Target, the 3-oxoacyl-[acyl-carrier-protein] reductase FabG from the Fusarium solani species complex: MRAQLQHIQPEASIINTSSAAGLTGFVGGTAYTASKHAVSGLTRSAAKGVGSKKIRVNAVAPGYVVTPMTDKAAAIIGLSLGAMGPIKASALGRIGRAEEVAKLAVLLLGDDASYMTGTVIPIDGDLIC

Starting design, an 81-residue minibinder: SPLSELSEEQAKELMIKIISKFIKKVPSPNIILLRKGDDPDYIDVYPDSDVDSILKEILEDGSILAKVRVGGYHLNILKLN

Predicted structure:
């Protein structure tokens, strides 16, 4: 038993970035939706393929998150993106922050998530469903 | 090494800062945490580092793989083509 434990290989942890569009469909985003579904599928498949090497593979699936793109959109229409119609599509009624996604990523990368692999985890304020 | 002097909490906070900046700049980043190594190609990041300047240099280099060391953590951040 001790000899087997001494041969435990170093772990690696991988986080892919999917999207809420990688878990469901949206009107007017077919190519983006398809690419993000591929990321979700790759995550599940890779986790099964590398689990024996003690490599964990998970994905975060953000909804709307503050980026330079979303800030430009708000400036063009003269409103905060958080005050727009997408607010009604998420239960938390706001767009997310990059730091919120990063905190989840760090959790999934670390030892507190050592039994998590092959998951695609929405972080979207309940945008989907 | 000076990197081993960071607490786990300090290292995680710095990792959150680094990863959040990549999320803002890269549409679909891949993030890889590796075990500790002695690879000299990793860029060391400390709490007082100018993180924006370090990440700007990495991203402007056009590299598909960023190598960053934060305390006991080795992060590889991949930009998919």
């Amino acid at each position: 038993m001790r000899a087997q434990l001494q041969h435990i290989q170093p772990e690696a942890s991988i986080i892919n970035t999917s999207s809420a569009a990688g878990l469901t469909g949206f009107v007017g985003g077919t190519a983006y939706t398809a690419s993000k579904h591929a990321v979700s599928g790759l995550t599940r498949s890779a986790a099964k393929g590398v689990g024996s090497k003690k490599i964990r593979v998970n994905a975060v699936a953000p909804g709307y998150v503050v980026t330079p793109m979303t800030d430009k959109a708000a400036a063009i229409i003269g409103l905060s993106l958080g005050a727009m119609g997408p607010i009604k599509a998420s239960a938390l009624g706001r767009i997310g922050r990059a730091e919120e996604v990063a905190k989840l990523a760090v959790l999934l990368l670390g030892d507190d998530a050592s039994y998590m692999t092959g998951t695609v985890i929405p972080i979207d304020g309940d945008l989907i469903c | 090494s000076p990197l081993s002097e960071l607490s786990e909490e300090q290292a995680k906070e710095l990792m959150i800062k680094i990863i959040s900046k990549f999320i803002k700049k890269v549409p679909s980043p891949n993030i890889i945490l590796l075990r500790k190594g002695d690879d000299p190609d990793y860029i060391d990041v400390y709490p007082d580092s100018d993180v924006d300047s370090i990440l700007k240099e990495i991203l402007e280099d056009g590299s598909i793989l960023a190598k960053v060391r934060v305390g006991g953590y080795h992060l590889n951040i991949l930009k998919l083509n």

The site has two main parts. The binder's first helix lies against a target helix carrying Ala98, Glu99, Val101, Ala102, Lys103 and Val106. The binder's first strand runs along the target strand from Ser13 to Thr17, close to target Leu109, and a short loop links the two binder elements. All structures and outcomes here are computed predictions, untested by experiment. Each variant is compared with its parent, meaning the best design so far, and substitutions are always in the binder.

The variant with isoleucine in place of Ser28 is predicted to behave much like the parent and is not kept. The loop serine's hydrogen bond to target Lys36 disappears, and isoleucine finds no stable partner. Binder Asn30 gains a backbone hydrogen bond with target Thr17, which may offset the loss.

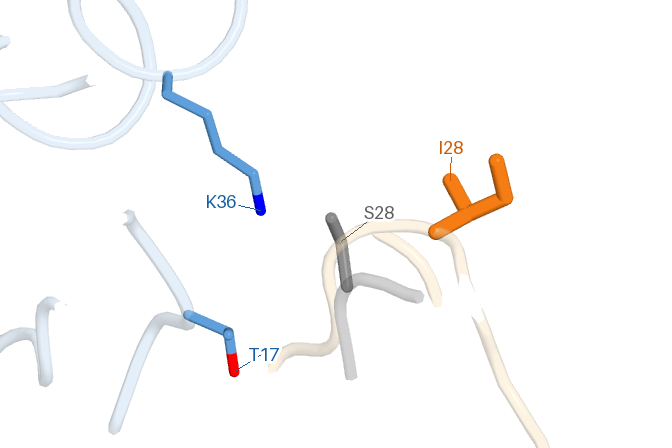
Isoleucine in place of Ser28 near target Thr17 and Lys36, with the old side chain gray, the new one orange and target residues blue. Only one of the repeated predictions is pictured each time, with dashes for its possible hydrogen bonds; the discussion ignores those that don't recur across predictions.

Computationally, the binder carrying threonine in place of Ile19 compares unfavorably with the parent. Both side chains reach from the helix to target Ala102, but the pose shifts and binder Ser28 loses its bond to target Lys36. The smaller, more polar threonine probably covers this nonpolar patch less well.

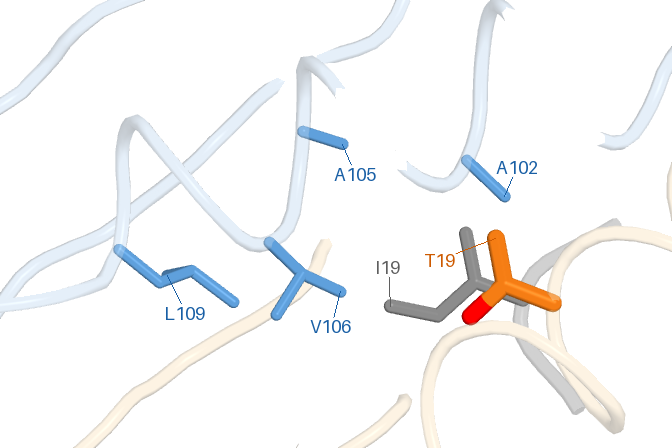
Threonine in place of Ile19, with target Ala102, Ala105, Val106 and Leu109.

Carrying asparagine in place of Lys12, methionine in place of Ile16 and tyrosine in place of Ile19, the binder is modelled to bind worse. Positions 12 and 16 keep their partners. Tyr19 adds contacts with target Val101 and Ala105 and a hydrogen bond to target Thr17, while binder Ile23 loses target Ala102. The ring may crowd the helices, but the three effects cannot be separated.

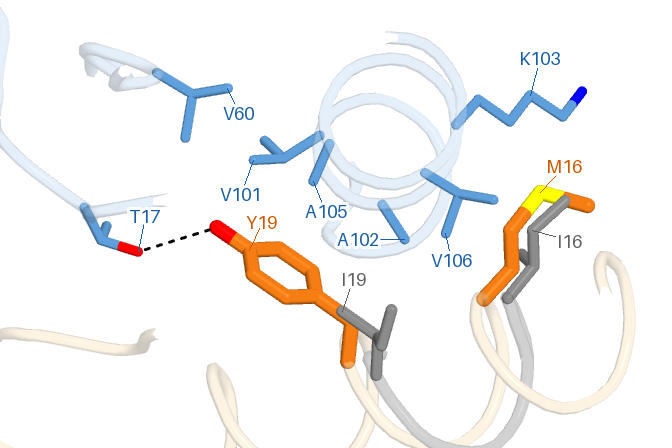
Tyrosine in place of Ile19 and methionine in place of Ile16, with target residues including Thr17, Val101, Ala102 and Val106.

With lysine in place of Leu33, predicted binding is far worse. In the parent, this strand residue makes a backbone hydrogen bond with target Ser13 and rests against target Leu109. The variant has no reliable docking position, plausibly because a charge is costly to bury beside that leucine.

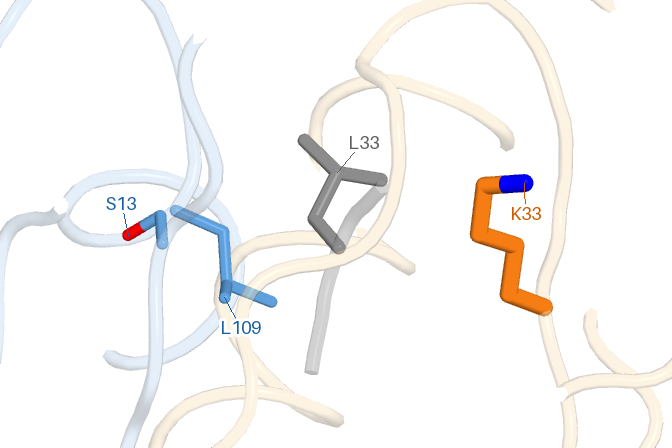
Lysine in place of Leu33, overlaid on the parent's pose, with target Ser13 and Leu109.

Combining arginine in place of Lys24, tyrosine in place of Leu33 and glutamine in place of Leu34 is expected to weaken binding greatly. In the parent, Lys24 forms a salt bridge with target Glu99, Leu33 meets target Leu109, and Leu34 grazes target Ala12. The new complex is too uncertain to interpret. Position 33 is a suspect, given the lysine result, but is not isolated here.

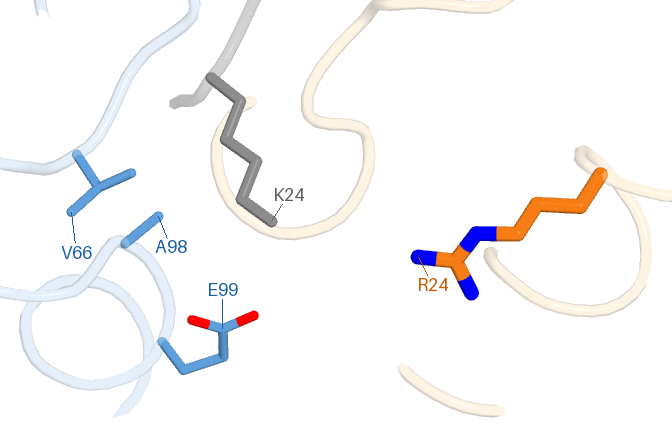
Arginine in place of Lys24, overlaid on the parent's pose, with target Val66, Ala98 and Glu99.

The variant with arginine in place of Ile19, serine in place of Pro29 and glutamate in place of Leu33 is predicted to be severely compromised. The original residues contact target Ala102, Thr17 and Leu109 respectively, and no trustworthy pose remains. Putting two charges against nonpolar surface is a likely cause, although losing the proline could contribute.

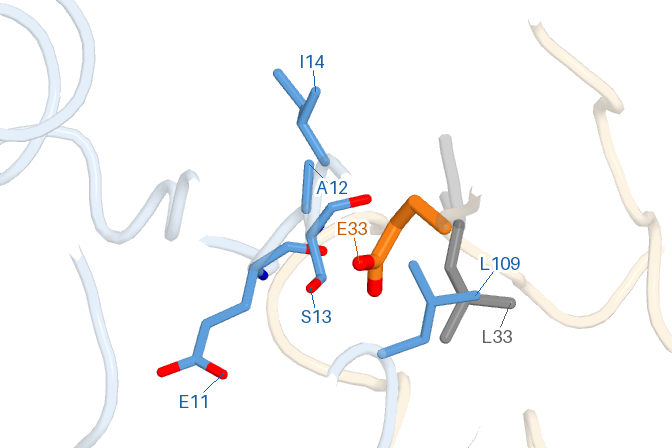
Glutamate in place of Leu33, overlaid on the parent's pose, with target Glu11 through Ile14 and Leu109.

Computationally, the binder with isoleucine in place of Lys12 binds comparably to the parent, which stays unchanged. Lysine lies against target Val106, whereas the shorter isoleucine only brushes it, and binder Leu34 settles against target Ala12. Extra hydrophobicity at position 12 seems to buy nothing.

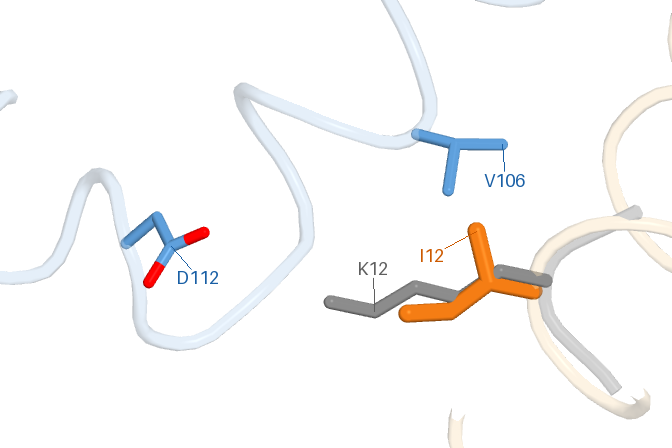
Isoleucine in place of Lys12, with target Val106 and Asp112.

Carrying aspartate in place of Ile16, serine in place of Pro27 and threonine in place of Pro29, the binder is predicted to bind worse. Ile16 covers target Ala102, Lys103 and Val106, but aspartate retains only Lys103. In the binder's loop, Ser27 skims target Lys36 and Thr29 still hydrogen-bonds to target Thr17. Lost helix packing is the most visible explanation, with the missing prolines a possible second factor.

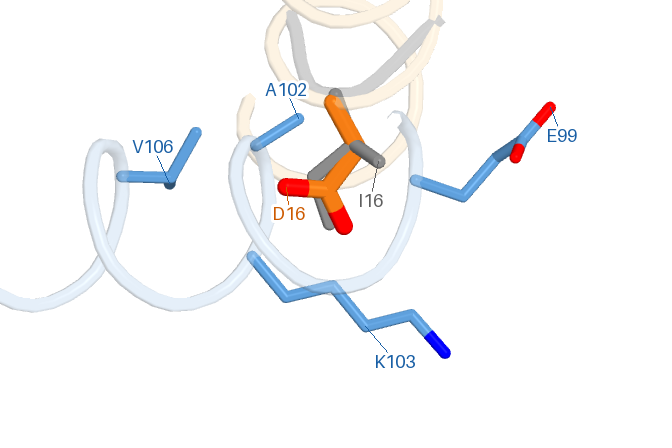
Aspartate in place of Ile16, with target Glu99, Ala102, Lys103 and Val106.

Asparagine in place of Ser20 is expected to leave binding about as it is, and is not carried forward. Serine touches target Glu99, and asparagine adds a hydrogen bond to that residue's backbone and contact with target Ala98. However, binder Lys24 loses its salt bridge to target Glu99, so the changes may cancel.

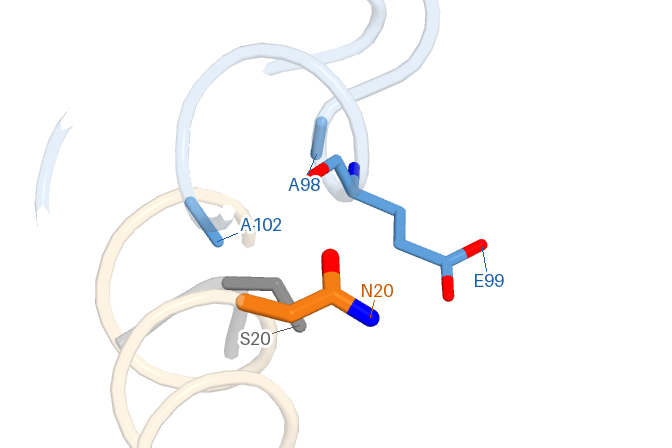
Asparagine in place of Ser20, with target Ala98, Glu99 and Ala102.

With phenylalanine in place of Ile16, isoleucine in place of Ser28 and asparagine in place of Leu33, predicted binding is better, and this variant becomes the parent. Phe16 keeps target Ala102 and Lys103 while exchanging Val106 for Glu99. Ile28 gives up target Lys36 to nestle against Thr17, Pro62 and Val101, with a backbone hydrogen bond to Thr17. Asn33 preserves the pairing with target Ser13 and the contact with target Leu109, and adds a hydrogen bond to the Leu109 backbone. Binder Arg35 extends the strand pairing to target Glu11.

No single substitution can take the credit. Ile28 alone makes little difference, so its new packing appears to depend on the others. Asparagine may fit where lysine does not because it is compact, neutral and has a hydrogen-bond partner.

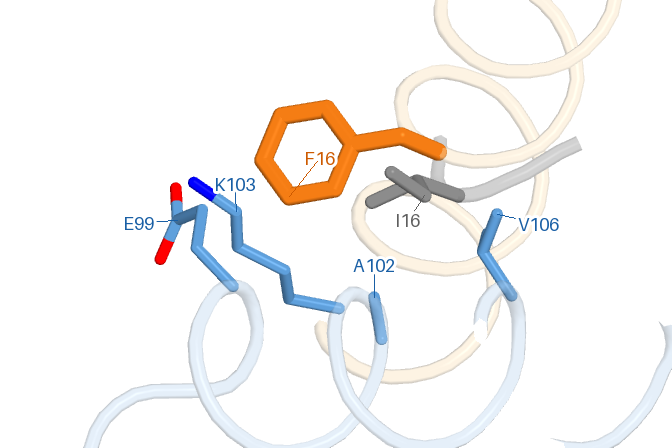
Phenylalanine in place of Ile16, with target Glu99, Ala102, Lys103 and Val106.

The variant with leucine in place of Ile32 is modelled as a weaker binder than this new parent. Leucine keeps the contact with target Ile14 and also reaches target Ile8, so contacts do not explain the decline. One possibility is that beta-branched isoleucine better supports the strand.

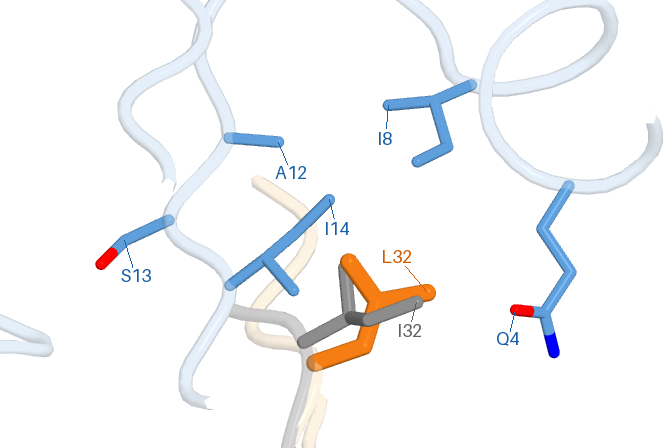
Leucine in place of Ile32, with target residues including Ile8 and Ile14.

Computationally, the binder carrying lysine in place of Phe16, tyrosine in place of Ser20 and tyrosine in place of Asn30 compares very unfavorably with the parent. Lys16 touches target Lys103 and Val106 but leaves Glu99 and Ala102. Tyr20 spreads onto target Ala98, and Tyr30 packs against target Thr17 instead of Asn16. The pose shifts, separating binder Met15 from target Val106 and breaking the salt bridge from binder Lys24 to target Glu99. Added charge and bulk probably unseat the helix together.

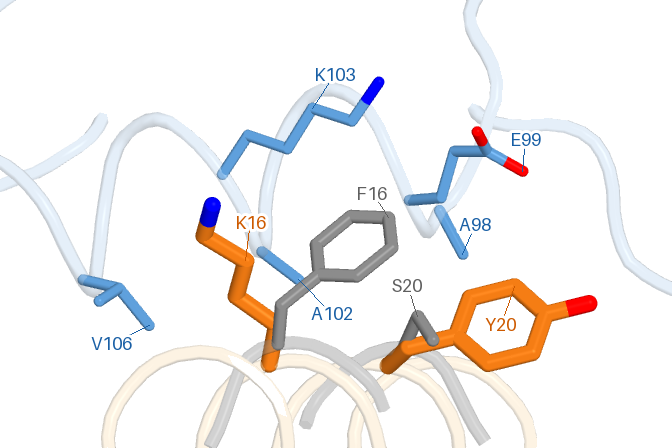
Lysine in place of Phe16 and tyrosine in place of Ser20, with target Ala98, Glu99, Ala102, Lys103 and Val106.

Carrying valine in place of Met15, aspartate in place of Ser20 and methionine in place of Ile31, the binder is predicted to bind far worse. Valine scarcely reaches target Val106, which Met15 covers. Asp20 hydrogen-bonds to the backbone of target Glu99 but brings two negative charges together. Met31 lies against target Gln4 and Ile14, without Ile31's backbone pairing to target Ile15 or its contact with Leu109. Any of these could contribute.

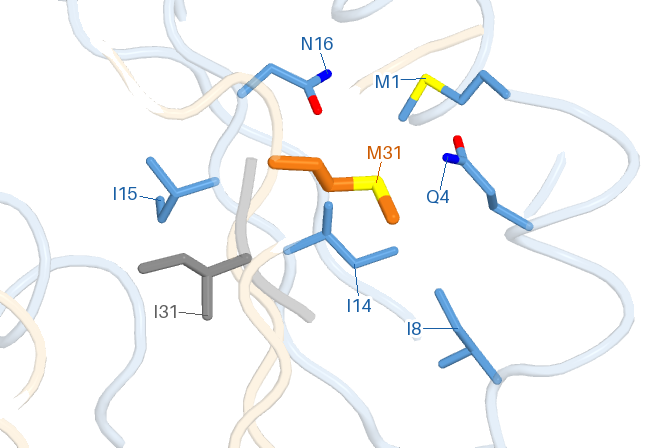
Methionine in place of Ile31, with the parent overlaid on the new pose and target residues including Gln4, Ile14 and Ile15.

With arginine in place of Ser20, computed binding is worse. Arginine touches target Ala98 as well as Glu99, but forms no salt bridge with that glutamate. Elsewhere, a salt bridge between binder Arg35 and target Glu11 is lost. The long side chain may be awkward to accommodate despite its complementary charge.

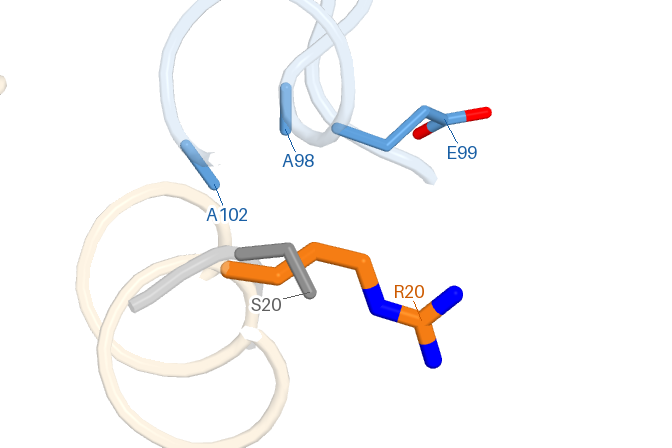
Arginine in place of Ser20, with target Ala98, Glu99 and Ala102.

Arginine in place of Leu78 is expected to weaken binding. This leucine on the binder's fourth strand has no lasting target contact, while arginine gains a hydrogen bond to target Gln4. That does not account for the result, and the cost may lie within the binder's own fold.

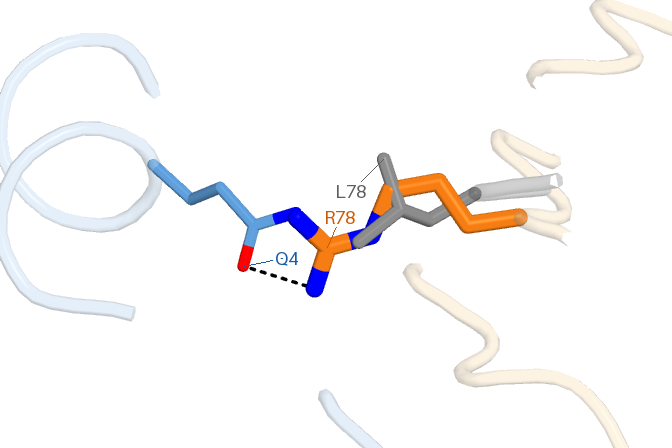
Arginine in place of Leu78, with target Gln4.

The variant with leucine in place of Lys12 is predicted to be a much poorer binder. Both residues contact target Val106, but in this parent lysine also forms a salt bridge with target Asp112. That is lost, along with the links from binder Met15, Arg35 and Tyr73 to target Val106, Glu11 and Gly110 respectively. The starting design lacks the Asp112 bridge, which may explain why it tolerates isoleucine here.

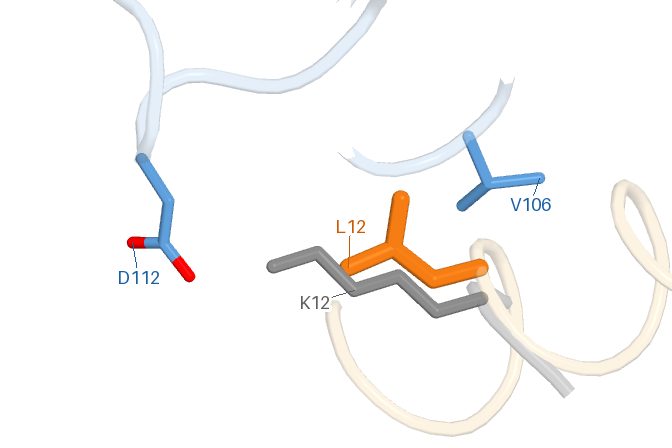
Leucine in place of Lys12, with target Val106 and Asp112.

Computationally, the binder with asparagine in place of Leu75 fares far worse than the parent. Leu75, on the fourth strand, makes only glancing contact with target Leu109, yet the variant cannot be placed on the target with confidence. The leucine may support the hydrophobic packing behind the binding surface.

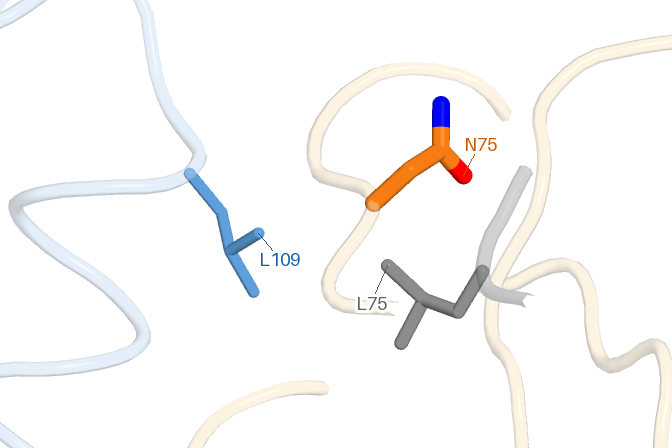
Asparagine in place of Leu75, overlaid on the parent's pose, with target Leu109.

Carrying phenylalanine in place of Ser20, the binder is modelled to bind far worse. The ring contacts target Ala98 in addition to Glu99, and binder Lys24 loses its salt bridge. Asparagine breaks the same bridge in the starting design without a net penalty, so bulk and the lack of a compensating hydrogen bond probably matter too.

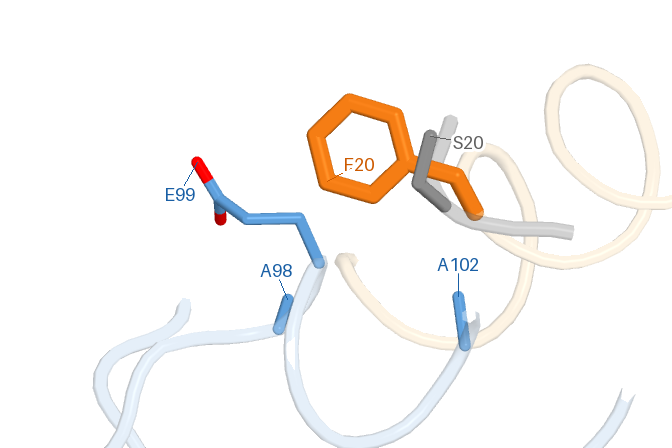
Phenylalanine in place of Ser20, with target Ala98, Glu99 and Ala102.

With glycine in place of Pro27, predicted binding is better, and the substitution is kept. Proline rests on target Met69, whereas glycine only grazes target Thr67 and Pro68. Binder Ile28 gains target Val65 while losing its hydrogen bond to Thr17, and binder Asn30 now bonds to target Thr17 backbone to backbone. Since glycine itself touches so little, its flexibility probably helps the neighboring residues settle.

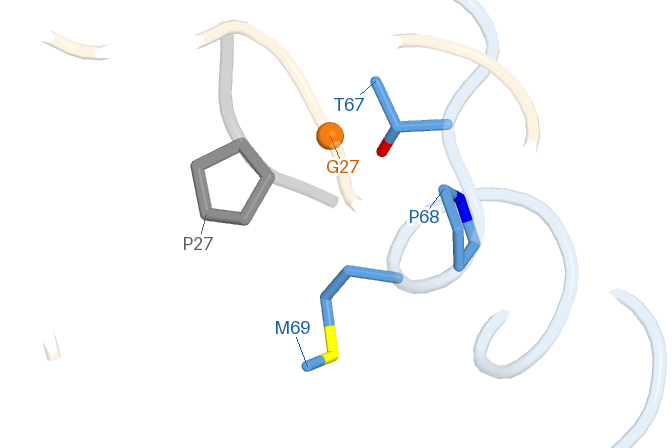
Glycine in place of Pro27, with target Thr67, Pro68 and Met69.

The best design overall carries Phe16, Gly27, Ile28 and Asn33, and is predicted to bind far better than the starting design: SPLSELSEEQAKELMFKIISKFIKKVGIPNIINLRKGDDPDYIDVYPDSDVDSILKEILEDGSILAKVRVGGYHLNILKLN

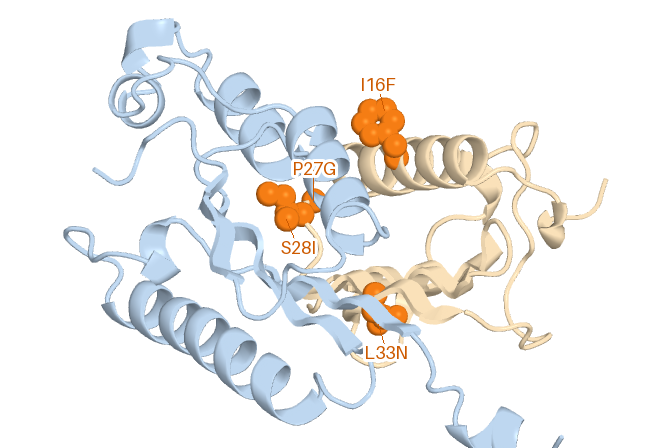
The final complex, with the target pale blue, the binder pale orange and side chains that differ from the start as orange spheres.

Against this target's helix, the predictions favor a nonpolar binder face made of Met15, Phe16, Ile19 and Ile23, covering the surface from target Ala98 to Val106. Lysines flank it, with binder Lys12 paired to target Asp112 and binder Lys24 to target Glu99. Binder position 20 does best small and neutral. In the loop, the favored combination is flexible Gly27 beside hydrophobic Ile28, which meets target Thr17, Pro62 and Val65.

Along the target strand, the predictions favor backbone pairing supported by nonpolar cover for target Leu109. In the final model, binder Asn30, Ile32 and Leu34 pair with target Thr17, Ile15 and Ser13, and binder Asn33 lies against target Ile14. The starting design uses positions 31 and 33 to pair with target Ile15 and Ser13, so the exact register deserves caution. Isoleucine is preferred over leucine at 32, and leucine or asparagine is accommodated at 33.

The predictions argue against threonine at binder position 19, bulk at 20, charge at 33, removing Lys12 once its salt bridge has formed, and polar replacements for Leu75 or Leu78, even though those two hardly contact the target. Charges at 16 or 19 and an acid at 20 also look unfavorable, though that evidence comes only from combined substitutions.